# Fitting a minibinder to DNA polymerase V

A phenylalanine on one of the target's strands offers a binder a flat, oily ring to lean against, with other aromatic side chains and an open strand edge nearby. The target is DNA polymerase V from *Pseudogulbenkiania subflava* DSM 22618, possibly just one domain of it. All structures and outcomes here are model predictions, untested at the bench.

The target: MTIPLLARVAHAGFPSPASNYLDQSLNLHDYLVEDKPATFFMRVATDDMKGFGIQRGDILVVDRGRTPQHEQIVVAELDGEFVVRQFRQRGNRMALVSHGEHHRATLFEEGQELRVFGVVTSSIHQFVRTR

The starting 69-residue minibinder: MKIKVRAFDLDPETGELREIEETEEDIRLGKRYARELRREFPKAKLPEGFFAQPPDRGNRLIEFSEVED

This is the structural model for those sequences.
């Protein structure tokens, strides 16, 4: 992402000396989506990640062209469901971490399968619902 | 397996999603996305709330989810 963010305070509404946050002509899709063929969107169905700022009803921008790295948020398969978790990796061990009220982790040892759908690059939270 | 397909326009300035009437091509694309994901993730159910953006369709998003037979 090489385009400067001119609307950093859109939710707060106060001005910035470096930019005018009120420019509603900023193409948000181009800002959020780096690689259209690899990009999916997912609506968050639970509060399991509230501690990471991801709430029920949010829209996630998911990039399937990225390799997960330590501390990134991912969508992964766990027990037959797609889930949103923080990916953690230390040496040969990987973990998926959720943060609702408390941290909870699922550990994967070397040789255990962890199937990542994609890396979450952004989360969009709407305070006013259109439906 | 039955696949439910819905179509949406994304407003690039506001980020608002507006449901629109799906075309036959939207249905075809949604079923294709679902088949491809089922091959890669054979154990996972495709829930509501997954959207793909097909190339060359502008700001059109396609939702595809599994429904019970």
């Amino acid at each position: 992402m090489t385009i400067p963010l001119l609307a950093r305070v859109a939710h707060a509404g106060f001005p910035s000396p470096a930019s005018n946050y009120l420019d509603q002509s900023l193409n948000l899709h181009d800002y959020l989506v780096e690689d259209k063929p690899a990009t999916f969107f997912m609506r968050v169905a639970t509060d399991d990640m509230k501690g990471f700022g991801i709430q029920r009803g949010d829209i996630l921008v998911v990039d399937r062209g990225r390799t997960p790295q330590h501390e990134q948020i991912v969508v992964a398969e766990l027990d037959g469901e797609f889930v949103v978790r923080q990916f953690r990796q230390r040496g040969n061990r990987m973990a998926l971490v959720s943060h609702g009220e408390h941290h909870r982790a699922t550990l994967f040892e070397e040789g255990q399968e962890l199937r990542v759908f994609g890396v979450v690059t952004s989360s969009i939270h709407q305070f006013v619902r259109t439906r | 397996m039955k696949i439910k397909v819905r179509a949406f326009d994304l407003d690039p300035e506001t980020g608002e999603l507006r449901e629109i009437e799906e075309t036959e091509e939207d249905i075809r694309l949604g079923k294709r996305y679902a088949r491809e994901l089922r091959r890669e993730f054979p154990k996972a159910k495709l829930p509501e709330g997954f959207f793909a953006q097909p190339p060359d369709r502008g700001n059109r998003l396609i939702e595809f989810s599994e429904v019970e037979d």

That ring is the target's Phe82. Binder Phe41, Ala44, Leu46 and Phe50 gather around it, while the binder's third strand pairs with the target's backbone at its own Phe41. Each step mutates the binder and is compared with the working design, the best so far.

## The third strand and the loop before it

Q: Is L17I+F51L predicted to bind less or more avidly than the working design?

A: About equally, so it is set aside. Binder Leu51 keeps both the backbone hydrogen bond and the side-chain contact that Phe51 makes with target Phe41. Position 17 merely goes from grazing target Arg43 to grazing Ile59.

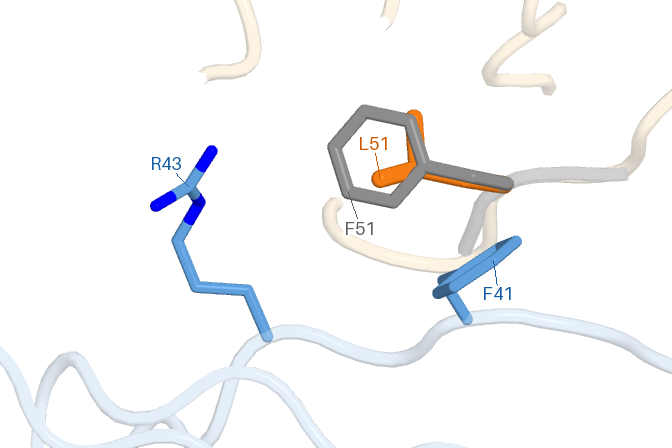
F51L beside target Phe41 and Arg43, with the old side chain gray, the new one orange and target residues blue. Dashes in these pictures mark polar contacts in a single prediction; only those that persist from model to model count as bonds in the text.

Q: Does K45E+F51Y improve modelled binding?

A: No, it stays about the same, and neither mutation is kept. Binder positions 45 and 51 still hydrogen-bond to target Gly80 and Phe41, respectively. These bonds use the backbone, which probably explains why a charge reversal and an added hydroxyl are tolerated.

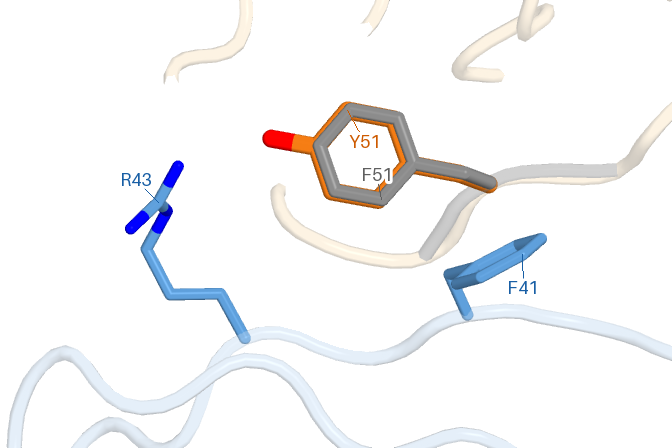
F51Y with target Phe41 and Arg43.

Q: Does E16R+F50H disrupt the predicted association?

A: Yes, and the pair is dropped. Binder Phe50 lies against target Met42, Phe82 and Phe117, whereas histidine retains only Met42. Arg16 just brushes target Thr130, which Glu16 rested against, and the binder shifts. A polar ring seems a poor match for this oily patch, though the mutations are not tested separately.

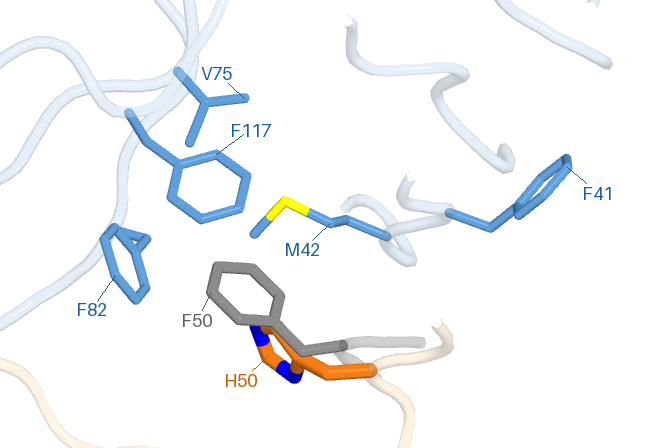
F50H among target Met42, Phe82 and Phe117.

Q: After L46F, is the binder expected to attach better?

A: No, about as before, so leucine stays. The new ring meets target Phe82 just as leucine does. Binder Leu37 gains target Phe40, but binder Ala44 loses target Glu77.

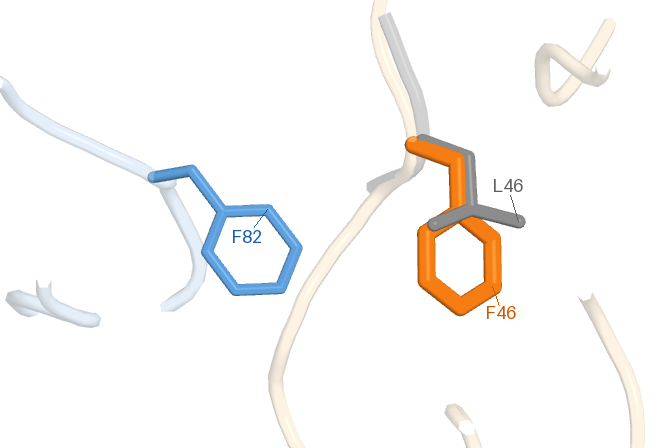
L46F next to target Phe82.

Q: What is the computed binding outcome of F51I?

A: Essentially unchanged, and it is not adopted. Isoleucine, a natural strand former, preserves the backbone bond and side-chain contact with target Phe41. Position 51 apparently needs no ring.

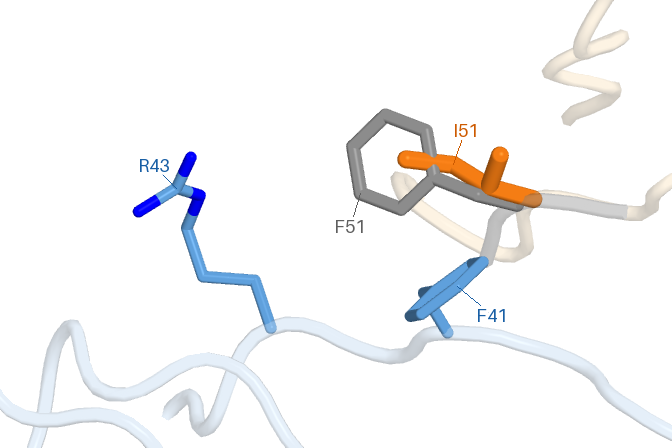
F51I with target Phe41 and Arg43.

Q: Does L46V bind less or more avidly in the model?

A: About equally, so the working design stands. The shorter valine loses its hold on target Phe82, but binder Leu37 and Pro47 now reach that ring, perhaps compensating.

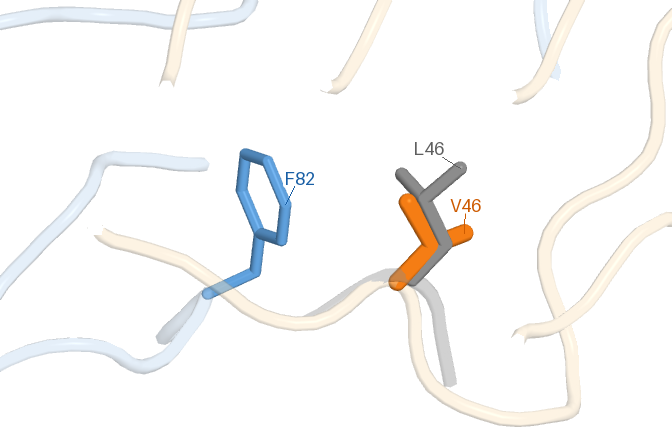
L46V near target Phe82.

Q: Does F50A raise predicted binding?

A: No, it binds worse and is discarded. Without the ring that touches target Met42, Phe82 and Phe117, the binder cannot be placed reliably at all. This lone mutation suggests that Phe50 is a hydrophobic anchor.

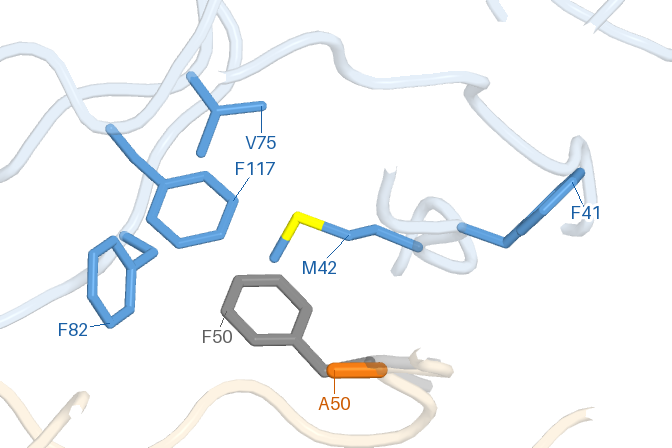
F50A facing target Met42, Phe82 and Phe117.

## Around the rim

Q: Does P12Q+G49F disturb the modelled association?

A: No, it is about the same, and the pair is left behind. Binder Phe49 keeps glycine's backbone bond to target Arg43 and adds side-chain contact with Met42, Arg43 and Ile59. However, Gln12 loses proline's backbone bond to target Leu28, and in the shifted pose binder Phe50 leaves target Phe82. Gains and losses may cancel.

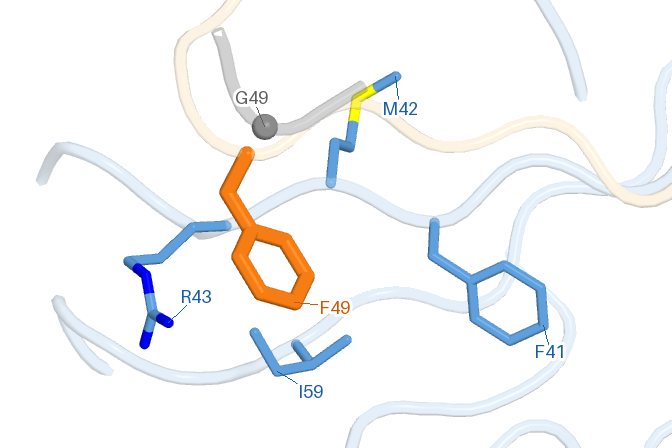
G49F with target Met42, Arg43 and Ile59, the old binder laid onto the new pose.

Q: With L61W, is the binder predicted to attach better?

A: No, much as before, so Leu61 remains. The larger tryptophan keeps target Phe41 and reaches Ile59 too, while binder Leu10 and Pro12 let go of target His29 and Leu28.

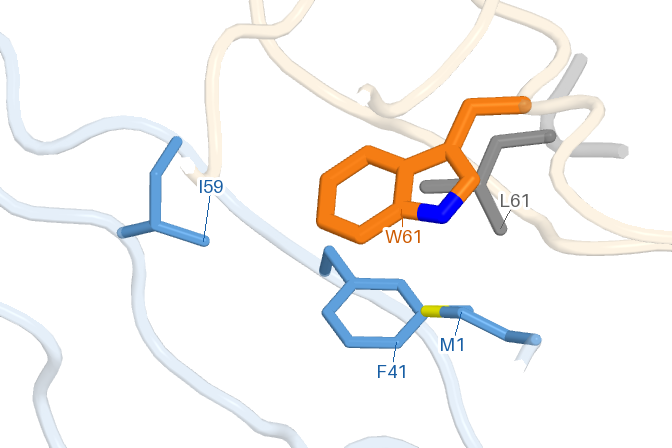
L61W beside target Phe41 and Ile59.

Q: How does G15F+F41L come out in computed binding?

A: Roughly unchanged, and neither is retained. Where binder Gly15 only skims target Leu28, phenylalanine spreads across Leu28, His29, Leu32, Phe41 and Ile124. Binder Leu41 holds on to target Phe82, Arg115 and Phe117 but gives up Val116. One mutation could be masking the other.

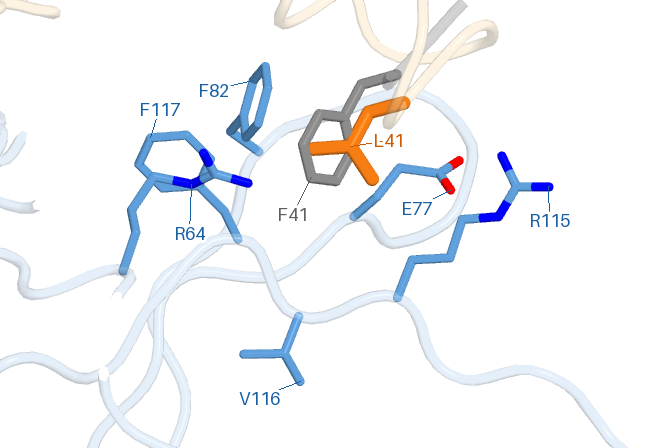
F41L among target Phe82, Arg115, Val116 and Phe117.

## The loop after the third strand

Q: Is D56G predicted to bind less or more avidly?

A: Far more avidly, and it becomes the working design. Neither aspartate nor glycine makes lasting contact with the target, yet the binder settles differently. Its Gln53 trades a hydrogen bond to target His29 for a backbone bond to Thr39 and contact with Phe41. Binder Tyr33 meets target Ala38, while binder Leu10 and Pro12 release target His29 and Leu28.

Glycine allows backbone angles that other residues resist, so it may free the loop and let the strand pairing extend. Removing a negative charge could also contribute.

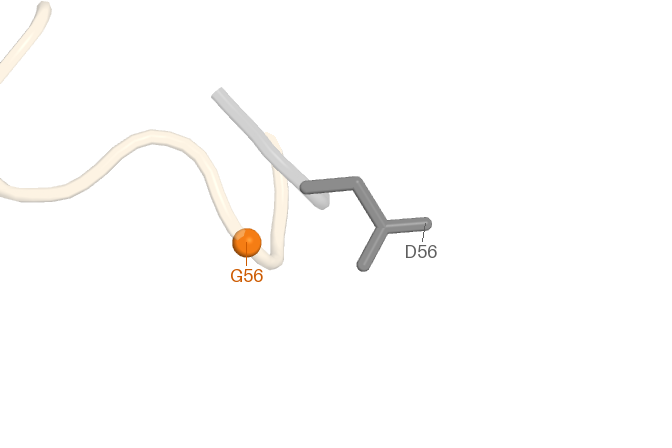
D56G, with no target residue close enough to be drawn.

Q: Does P55K make modelled binding go up?

A: No, it stays about level, so proline remains. Binder Pro55 rests against target Pro37 and Ala38, whereas lysine lies along target Lys36. Proline's rigidity seems dispensable here.

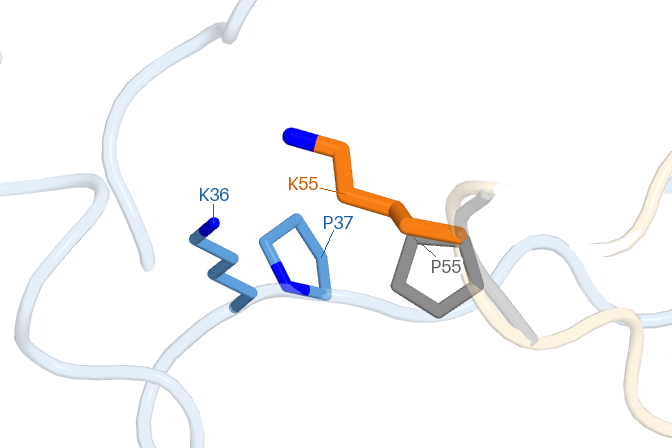
P55K near target Lys36 and Pro37, the old binder laid onto the new pose.

## The helix and the loop that follows

Q: Does F41N disrupt the computed association?

A: Yes, so phenylalanine stays. Binder Phe41 spans target Glu77, Phe82, Arg115, Val116 and Phe117, but asparagine reaches only Glu77 and Phe82. Given the earlier tolerance of leucine, albeit alongside G15F, the likely need is hydrophobic bulk, which a short polar amide lacks.

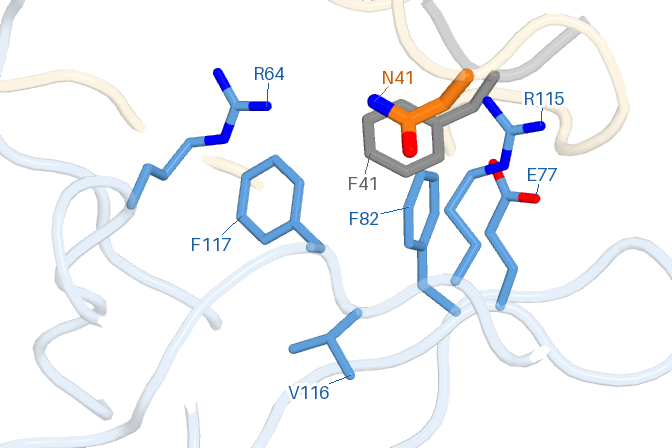
F41N with target Glu77, Phe82, Arg115, Val116 and Phe117.

Q: After A44V, is the binder expected to attach better?

A: Yes, and the mutation joins D56G in the working design. Valine keeps alanine's contacts with target Glu77 and Phe82 and extends to Gly80 and Glu81. Its extra methyl groups plausibly fill spare room beside the target's ring.

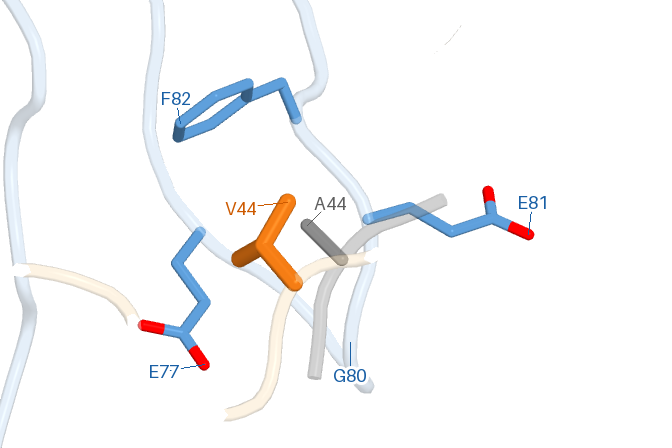
A44V against target Glu77, Gly80, Glu81 and Phe82.

Q: What is the predicted binding outcome of Y33S?

A: Severely impaired, so tyrosine is retained. Serine no longer reaches target Ala38, and binder Leu10 and Pro55 lose target Phe41 and Lys36. These modest losses hardly explain so large a drop; the ring may also brace the binder's own structure.

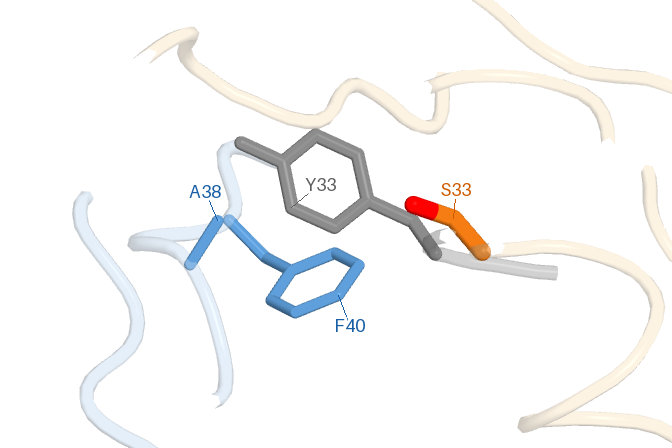
Y33S near target Ala38 and Phe40.

Q: Does L37I+K43R bind less or more avidly in the model?

A: More avidly, and both are carried forward. Binder Leu37 touches target Phe117, while isoleucine, branching closer to the backbone, also meets Phe40 and Phe82. Arg43, like the lysine before it, only grazes target Glu77 and Gly80. The contacts hint at a snugger hydrophobic fit, but neither mutation is tested alone.

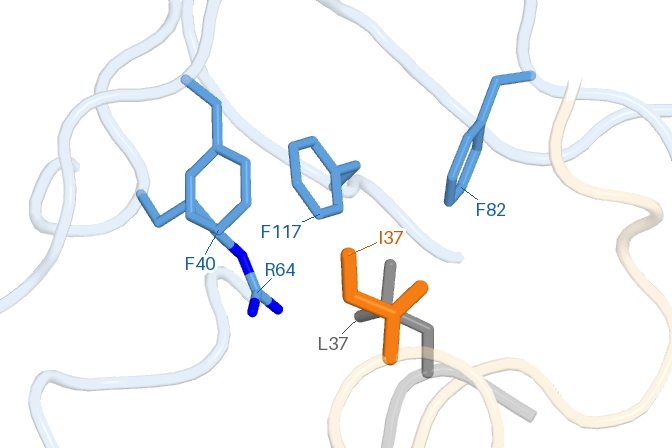
L37I among target Phe40, Phe82 and Phe117.

## The whole interface

The best design carries L37I+K43R+A44V+D56G. It has a confidently modelled interface and is predicted to bind far better than the start.

Its sequence: MKIKVRAFDLDPETGELREIEETEEDIRLGKRYAREIRREFPRVKLPEGFFAQPPGRGNRLIEFSEVED

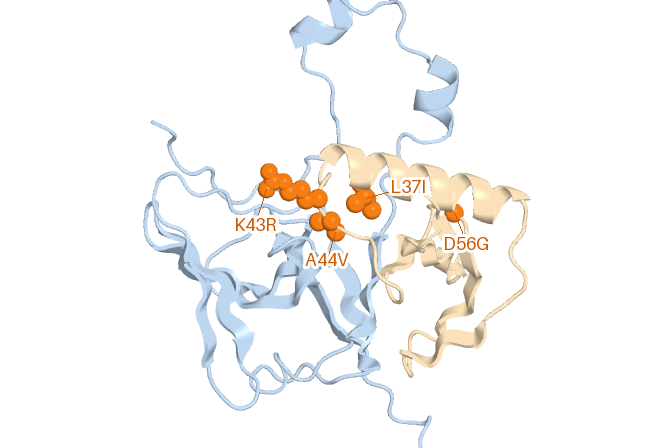
The final complex, with the target pale blue, the binder pale orange and side chains that differ from the start as orange spheres.

What does this target want? The predictions favor hydrophobic cover over its Phe40, Met42, Phe82 and Phe117. On the binder, that means phenylalanine at 50, a sizeable nonpolar side chain at 41 and valine at 44, with isoleucine at 37 favored in the company of Arg43. Binder Glu40 borders this patch, forming a salt bridge with target Arg64.

They also favor backbone pairing of binder positions 49, 51 and 53 with target Arg43, Phe41 and Thr39, with glycine at binder position 56 and tyrosine at 33. Binder position 51 accepts varied aromatic and aliphatic side chains, and 45, 46 and 55 also appear forgiving.

The changes to avoid, by these predictions, are small or polar replacements for binder Tyr33, Phe41 and Phe50. Bulkier rings at binder positions 15, 49 and 61 add contact, but none of those variants brings a clear predicted gain.